# Interface mutations in a minibinder against L-2-amino-thiazoline-4-carboxylic acid hydrolase

Target, a bacterial L-2-amino-thiazoline-4-carboxylic acid hydrolase: MIMNNDFEEQWIAKLHHGLIKIGKEYLYDEIEKSIRNDDPVDWSQKLMNFLSQRLTEEEIKQVMCSCACLTPKDNLKHIREEYTRTKDIQHVHNLLQQQFESFIREYKNLDDDQIDFLRENGWGMAGKLDGNVIYATKIPKEFHKYFAEKDERKKQYYYCHCPRIRETILENRFIDLQYCYCGAGFYKDIWEYITQGDVQVEVLESILKGDKYCKIAIYL

Starting minibinder, 68 residues: MEEAVAEMKRVRREIFQAHKDLPEPTDEFLEEMREALLEVARKYADYEEELEEKVESAIAEVIMLANI

Modelled complex:
């Protein structure tokens, strides 16, 4: 498992910010004093145990969502403007999907069949819109290795994006499911920016629970 | 402005193709991309500052996608 200092520092800063947002910044000092950083997986397990003893499930969800990687807002500005103008969720979902397909085709060198698969199954940034709910499945971090691999454990390793927990998949170690809200926070941030409203998310499926994928519901 | 953005997309695409076997973006890859995109921005003096912001957004987008 590889985690550089810049990623860890940014993640810790987001954790700190998340604790401030729920009015419990005082816990940040306790975390720094009582939890060692020798092994990222061990640290993460201790963090989740620490939070579970002091926070409600809803508070943990909010704090972990704050730790998400964020998309650049310049890329979303046009979509926010269209939502403000039309209030049409389907329209702006289509725009977000088009933007995602254009980027992922370029970045991952995907063909039309692969793009069709992602779109039809709700994989990626925009997910699948059903009424006012979006169901999004996270794409594999190592896309081509994931689809070529036949061993289920290795497939899940290639699937997982979190450097803190990828190694747990190969080692059969446990990390609390609530950790997955870090991934769900990505979607929360996107839609709160677009709609300028409060957006709730729910982790429906997680590889940490033994599911095949990580699937998130976004309640618009 | 539209010509500059289109050129930046072509340059980014070429850099992705040249490095298609990289498993993850390295700092060296990201710096190569940033410098190439800034070179495009410098061709369009009237828009250079705005284009520099778009360069940083393009880099951030690659980082974001590599982590989602």
């Amino acid at each position: 498992m590889i985690m550089n200092n810049d990623f860890e520092e940014q993640w810790i800063a987001k954790l700190h910010h998340g604790l401030i947002k729920i009015g419990k910044e005082y816990l940040y000092d306790e975390i720094e004093k009582s939890i060692r950083n020798d092994d990222p997986v061990d640290w993460s397990q201790k963090l989740m145990n620490f939070l579970s003893q002091r926070l409600t499930e809803e508070e943990i969800k909010q704090v972990m969502c704050s730790c998400a990687c964020l998309t650049p807002k310049d890329n979303l500005k046009h979509i926010r403007e269209e939502y403000t103008r039309t209030k049409d969720i389907q329209h702006v979902h289509n725009l977000l999907q088009q933007q995602f397909e254009s980027f992922i085709r370029e970045y991952k060198n995907l063909d039309d069949d692969q793009i069709d698969f992602l779109r039809e199954n709700g994989w990626g940034m925009a997910g699948k819109l059903d009424g006012n709910v979006i169901y999004a499945t996270k794409i594999p971090k190592e896309f081509h290795k994931y689809f070529a691999e036949k061993d289920e454990r290795k497939k899940q390793y290639y699937y997982c994006h979190c450097p803190r927990i990828r190694e747990t998949i190969l080692e059969n170690r446990f990390i609390d499911l609530q950790y997955c809200y870090c991934g769900a926070g990505f979607y929360k941030d996107i839609w709160e920016y677009i709609t300028q409203g409060d957006v709730q998310v729910e982790v429906l499926e997680s590889i940490l629970k033994g599911d095949k994928y990580c699937k998130i519901a976004i309640y618009l | 402005m539209e010509e500059a953005v289109a050129e930046m997309k072509r340059v980014r695409r070429e850099i992705f193709q040249a490095h298609k076997d990289l498993p993850e973006p390295t700092d060296e890859f990201l710096e190569e991309m940033r410098e190439a995109l800034l070179e495009v921005a410098r061709k369009y003096a009237d828009y250079e500052e705005e284009l520099e912001e778009k360069v940083e957004s393009a880099i951030a987008e690659v980082i974001m996608l590599a982590n989602i």

## The site

The binder's helix 3 and C-terminus lie against a largely nonpolar target surface that includes Thr71, Pro72, Phe100, Phe103, Met125 and Phe186. Helix 1 meets target Phe103, Glu106 and Tyr107, and the following loop reaches target Lys141.

Every structure and outcome here reflects a computational prediction of the interface, not a laboratory measurement. Each step mutates the best binder so far, called the parent, and is compared with it.

## Helix 1 and helix 3

Step 1 modifies the binder through p.Asp46Lys + p.Met64Glu. Loop residue Asp46 has no stable target contact, whereas Met64, in helix 3, rests against target Thr71, Met125 and Phe186. Predicted affinity falls sharply, and the parent stays. The variant cannot be placed reliably on the target. Burying a carboxylate among nonpolar groups is a likely cause, although the mutations are not separated.

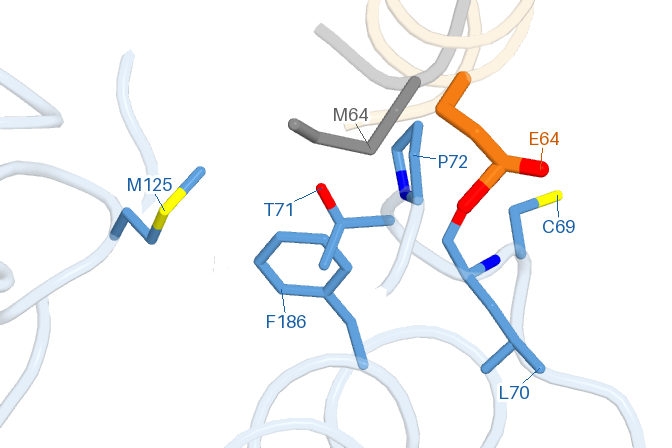
Binder p.Met64Glu, with the old side chain in gray, the new in orange, and target residues including Thr71, Met125 and Phe186 in blue. Dashes in these pictures mark polar contacts in a single prediction; the discussion ignores those that don't recur across predictions.

Step 2 makes p.Arg12Val + p.Phe16Asp in helix 1. Arg12 touches target Phe103 and forms a salt bridge with Glu106, while Phe16 lies against target Glu106 and Tyr107. Should the binder carry both mutations, its affinity is expected to hold roughly steady, and the parent is retained. Val12 meets target Tyr107, and Asp16 grazes Lys108. The binder shifts, bringing its Lys9 to target Glu106 and its Pro23 to target Phe7 and Pro163, but giving up some packing against Phe103 and Phe186. These gains may offset the losses.

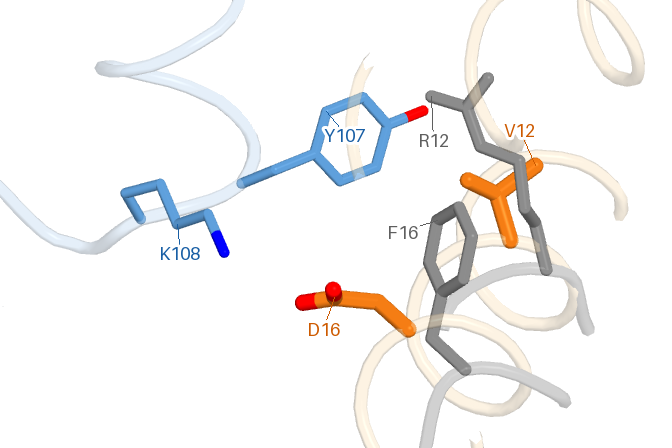
Binder p.Arg12Val + p.Phe16Asp near target Tyr107 and Lys108, with the old binder superposed on the new pose.

Step 3 introduces p.Ala60Trp in helix 3, where the alanine touches target Pro72. Where this mutation is made, predicted affinity drops, so Ala60 remains. No dependable binding geometry emerges, perhaps because the indole is too bulky for so close an approach.

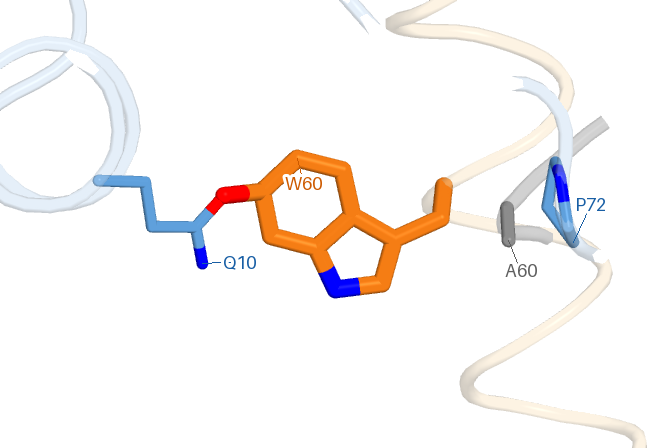
Binder p.Ala60Trp with target Gln10 and Pro72.

Step 4 combines p.Arg12Lys + p.Phe16Ala + p.Gln17Leu in helix 1. Arg12 and Phe16 together cover target Phe103, Glu106 and Tyr107, while Gln17 only brushes target Asn109. Of parent and variant, the better predicted binder is the parent, which is kept. The variant's placement is uncertain. Lysine preserves the charge, making the lost ring a plausible cause, but this step cannot apportion the effect.

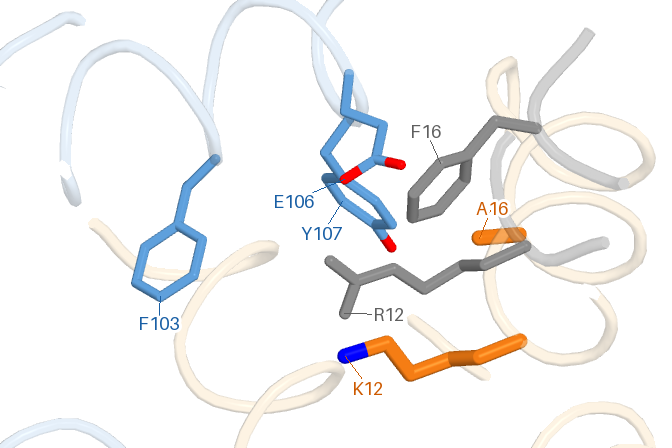
Binder p.Arg12Lys + p.Phe16Ala with target Phe103, Glu106 and Tyr107.

Step 5 models p.Phe16Ala alone, removing the ring that lies against target Glu106 and Tyr107. It appears to impair binding and is dropped. The prediction settles on no clear arrangement. The ring probably supports the parent's binding mode; its loss is tolerated in step 2, but there a second mutation and a shifted pose accompany it.

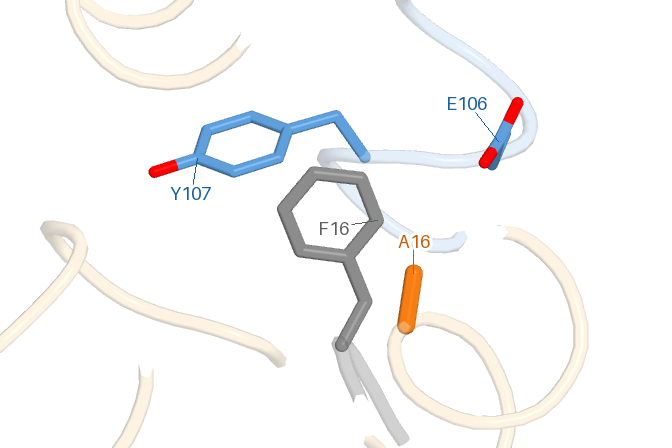
Binder p.Phe16Ala beside target Glu106 and Tyr107.

## The charged contacts and the end of helix 3

Step 6 alters the binder through p.Glu24Lys + p.Asn67Leu. Loop residue Glu24 forms a salt bridge with target Lys141, and Asn67, in helix 3, lightly contacts target Cys69, Lys141 and His161. Computed affinity falls, and neither mutation is kept. No reliable complex is obtained. Repulsion between the lysines could be responsible, as could the loss of the amide at position 67.

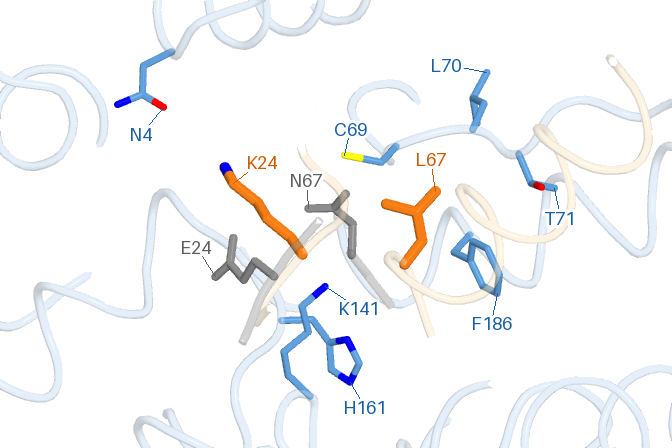
Binder p.Glu24Lys + p.Asn67Leu among target residues including Cys69, Lys141, His161 and Phe186.

Step 7 makes p.Arg12Met, replacing the arginine that touches target Phe103 and pairs with Glu106. Should the binder carry it, affinity is predicted to fall, so the parent stands. The variant has no well-defined position on the target. Methionine is long but uncharged, which suggests that the salt bridge helps hold this parent's pose, though the shifted variant of step 2 manages without it.

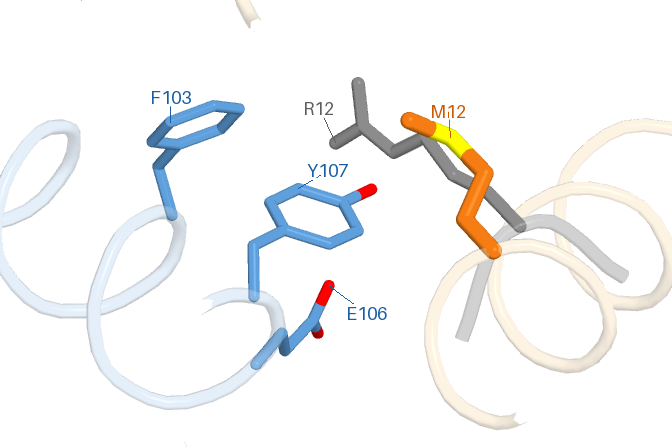
Binder p.Arg12Met with target Phe103, Glu106 and Tyr107.

Step 8 places p.Leu65Arg in helix 3, where the leucine sits against target Phe100 and Phe103. With this mutation, predicted affinity drops steeply, and it is discarded. The bound arrangement is unresolved. The likely cost is stripping water from a charged guanidinium group in a hydrophobic site.

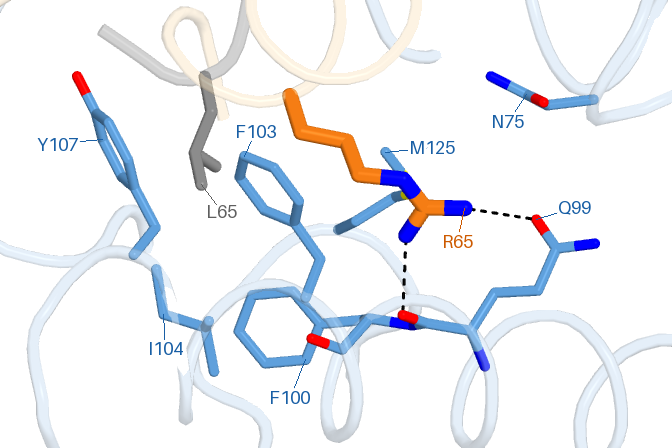
Binder p.Leu65Arg among target residues including Phe100, Phe103, Ile104 and Met125.

Step 9 pairs p.Arg12Ile + p.Met64Gln. Arg12 contacts target Phe103 and Glu106, and Met64 contacts target Thr71, Met125 and Phe186. Of the two designs, the parent is predicted to bind better and is retained. The variant yields no trustworthy contacts. Both the missing charge at position 12 and a polar amide in the nonpolar surroundings of position 64 may contribute.

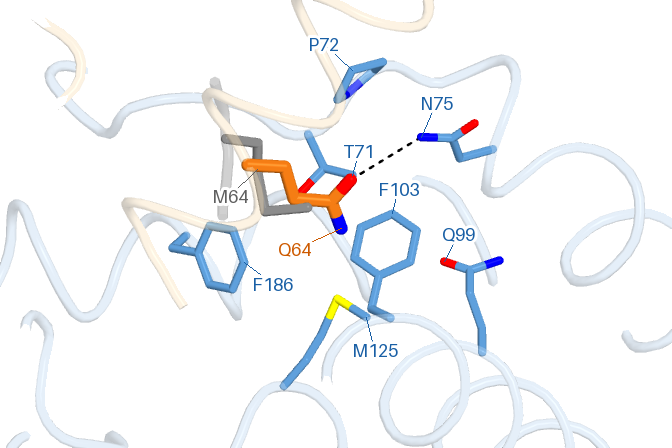
Binder p.Met64Gln with target residues including Thr71, Met125 and Phe186.

Step 10 models p.Lys54Trp + p.Asn67Gln in helix 3. Lys54 makes no lasting target contact, and Asn67 only skims target Cys69, Lys141 and His161. The pair appears to enhance predicted binding, and the variant becomes the parent. Trp54 also lacks stable contact, but Gln67 lies against target Cys69 and Phe186 and makes a backbone hydrogen bond to Lys138. Binder Ser57 now meets target Asp74, and binder Ile68 forms a main-chain hydrogen bond with target Ile139. The longer glutamine may seat the helix end better, although an indirect effect of Trp54 is not excluded.

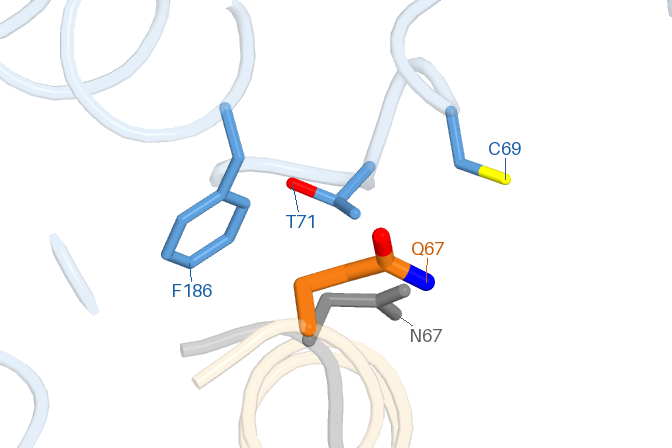
Binder p.Asn67Gln near target Cys69, Thr71 and Phe186, with the old binder superposed on the new pose.

## The loop, its flanking helices and the C-terminus

Step 11 modifies the binder through p.Pro23Glu + p.Ile63Leu + p.Ile68Met. Loop residue Pro23 touches target Glu142, and Ile63, in helix 3, touches target Thr71 and Pro72. Terminal Ile68 rests against target Phe100, Met125 and Phe186. Predicted affinity rises, and all three mutations are carried forward.

Glu23 adds a salt bridge with target Lys108 and a hydrogen bond to the Phe143 backbone, while Leu63 keeps the same partners. Met68 retains the main-chain bond to target Ile139, fits against Phe100, Gly124, Met125 and Ile139, and gains a backbone hydrogen bond to Tyr187. The benefit may come from the flexible methionine, the loop's new polar contacts, or both.

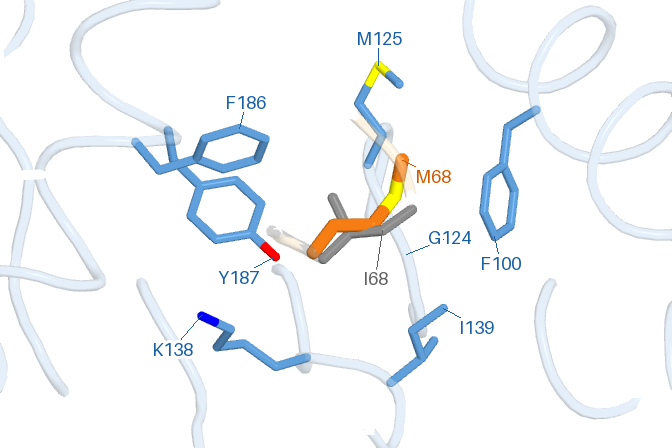
Binder p.Ile68Met among target residues including Phe100, Gly124, Met125, Ile139 and Tyr187.

Step 12 makes p.Leu22Ile + p.Pro25Leu + p.Glu53Tyr. Leu22 and Pro25 in the loop and Glu53 in helix 3 make glancing contact with target Lys108, Tyr107 and Lys77, respectively. Should the binder carry this set, its affinity is expected to fall, so the parent stays. Tyr53 lies along target Lys77 and hydrogen-bonds to the Asp74 backbone, while both new loop residues just reach target Tyr107. Salt bridges from binder Arg13 to target Glu106 and from binder Glu24 to target Lys141 disappear, which may outweigh the gains.

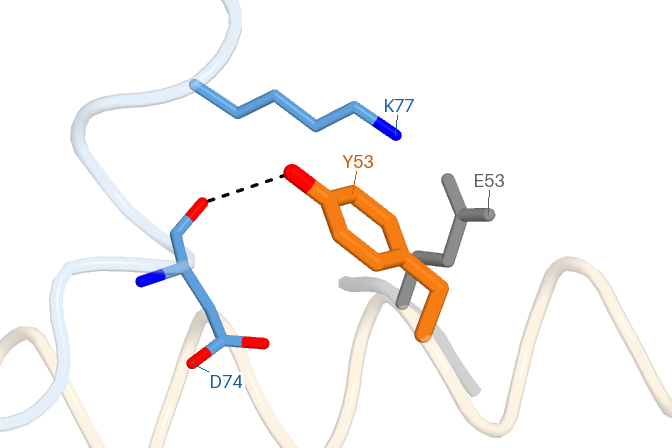
Binder p.Glu53Tyr beside target Asp74 and Lys77.

Step 13 introduces p.Phe16Ile + p.Phe29Met. Phe16 covers target Phe103, Glu106 and Tyr107, and Phe29, in helix 2, meets the same tyrosine. Where both mutations are made, computed affinity declines, and neither is adopted. Ile16 keeps only the Tyr107 contact, and Met29 has no persistent partner on the target. The flat rings probably cover this patch better than aliphatic chains do.

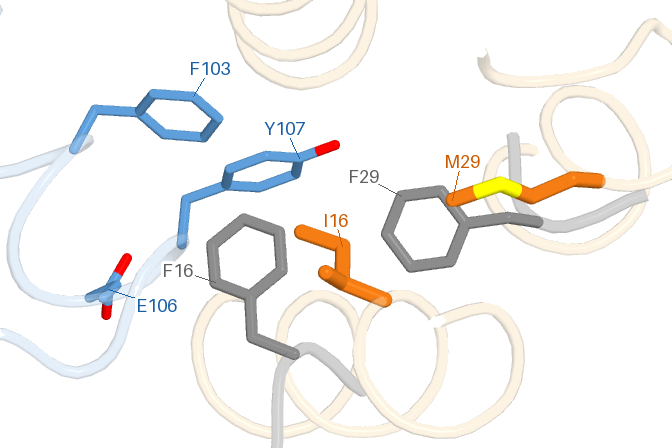
Binder p.Phe16Ile + p.Phe29Met with target Phe103, Glu106 and Tyr107.

## The contact face of helix 3

Step 14 combines p.Glu61Tyr + p.Gln67Ile. Glu61 touches target Asn75 and Phe103, while Gln67 touches target Phe186 and hydrogen-bonds to Lys138. Of parent and variant, the stronger modelled binder is the parent, which continues. Tyr61 additionally reaches target Gln99, Phe100 and Met125, and Ile67 meets target Cys69, Thr71 and Phe186. However, the Lys138 bond is lost, as is that from binder Met68 to target Tyr187. The added packing may come at the cost of a less well-seated C-terminus.

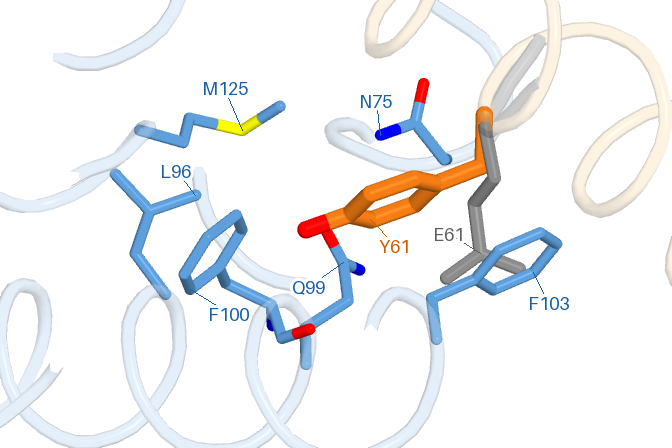
Binder p.Glu61Tyr among target residues including Asn75, Gln99, Phe100 and Phe103.

Step 15 models p.Leu65Phe, at a leucine now contacting target Phe103, Ile104, Tyr107 and Ile139. It appears to enhance predicted binding and enters the parent. Phe65 nestles among target Leu96, Gln99, Phe100, Phe103 and Met125. Binder Ala66 gains contact with target Tyr107, although binder Arg12 loses its salt bridge with Glu106. An aromatic ring probably fills this hydrophobic pocket more fully, consistent with the large penalty for arginine here.

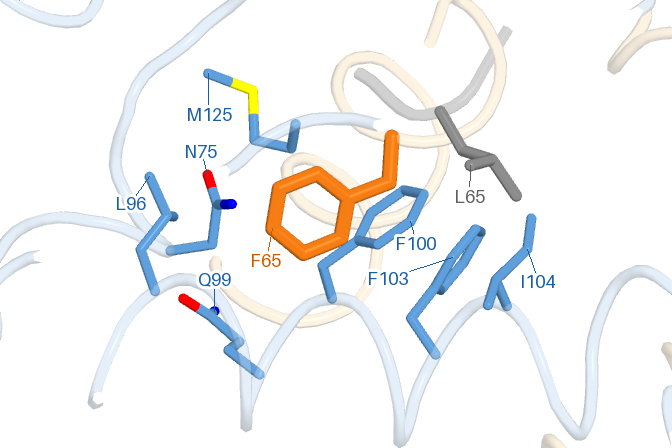
Binder p.Leu65Phe among target residues including Leu96, Phe100, Phe103 and Met125.

Step 16 changes the binder through p.Glu24Val + p.Ala60Glu. Glu24 pairs with target Lys141, and Ala60 sits against target Pro72, Asp74 and Asn75. Predicted affinity falls, and the parent is kept. Val24 still touches Lys141 but cannot form the salt bridge. Glu60 hydrogen-bonds to the backbone of target Asp74 and Asn75, yet brings its charge close to the Asp74 carboxylate. Lost attraction and added repulsion are both plausible causes.

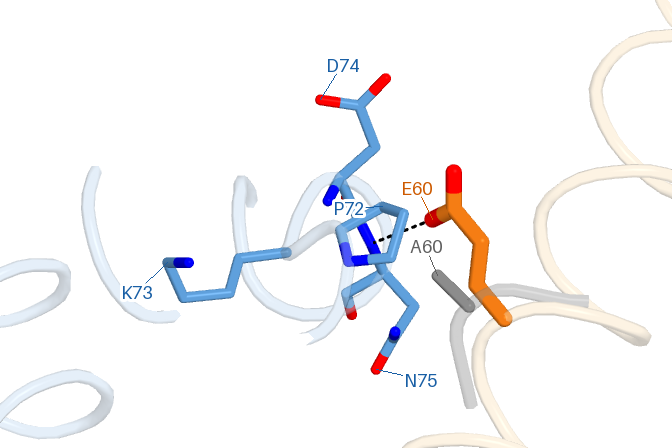
Binder p.Ala60Glu with target Pro72, Lys73, Asp74 and Asn75.

## The whole interface

The best design carries p.Pro23Glu + p.Lys54Trp + p.Ile63Leu + p.Leu65Phe + p.Asn67Gln + p.Ile68Met. It is predicted to bind far better than the starting design, and its interface is modelled with confidence.

Final sequence: MEEAVAEMKRVRREIFQAHKDLEEPTDEFLEEMREALLEVARKYADYEEELEEWVESAIAEVLMFAQM

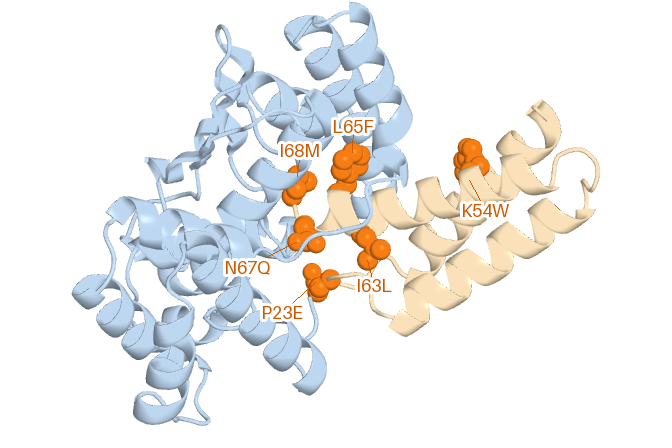
The final complex, with the target in pale blue, the binder in pale orange and side chains that differ from the start as orange spheres.

The predictions favor a binder whose C-terminal end fills the target's hydrophobic surface. This means Met64 near target Phe186 and Ile190, an aromatic Phe65 against target Phe100 and Phe103, and a flexible Met68 by target Gly124 and Met125. Backbone hydrogen bonds link binder Gln67 and Met68 to target Lys138 and Ile139. Of the retained mutations, only p.Leu65Phe is tested alone.

Around this core, the predictions favor an aromatic binder residue 16 against target Tyr107, an acidic residue 24 opposite target Lys141, and a small residue 60 beside target Pro72. They also favor a helix 1 arginine paired with target Glu106, a role that Arg13 fills in the final design. They disfavor arginine at binder position 65 and bulk at 60 and, on the less direct evidence of combined mutations, polar side chains at 64 and aliphatic ones at 67. Extra contacts are not expected to help when they displace the salt bridge to target Lys141 or the hydrogen bond to target Lys138.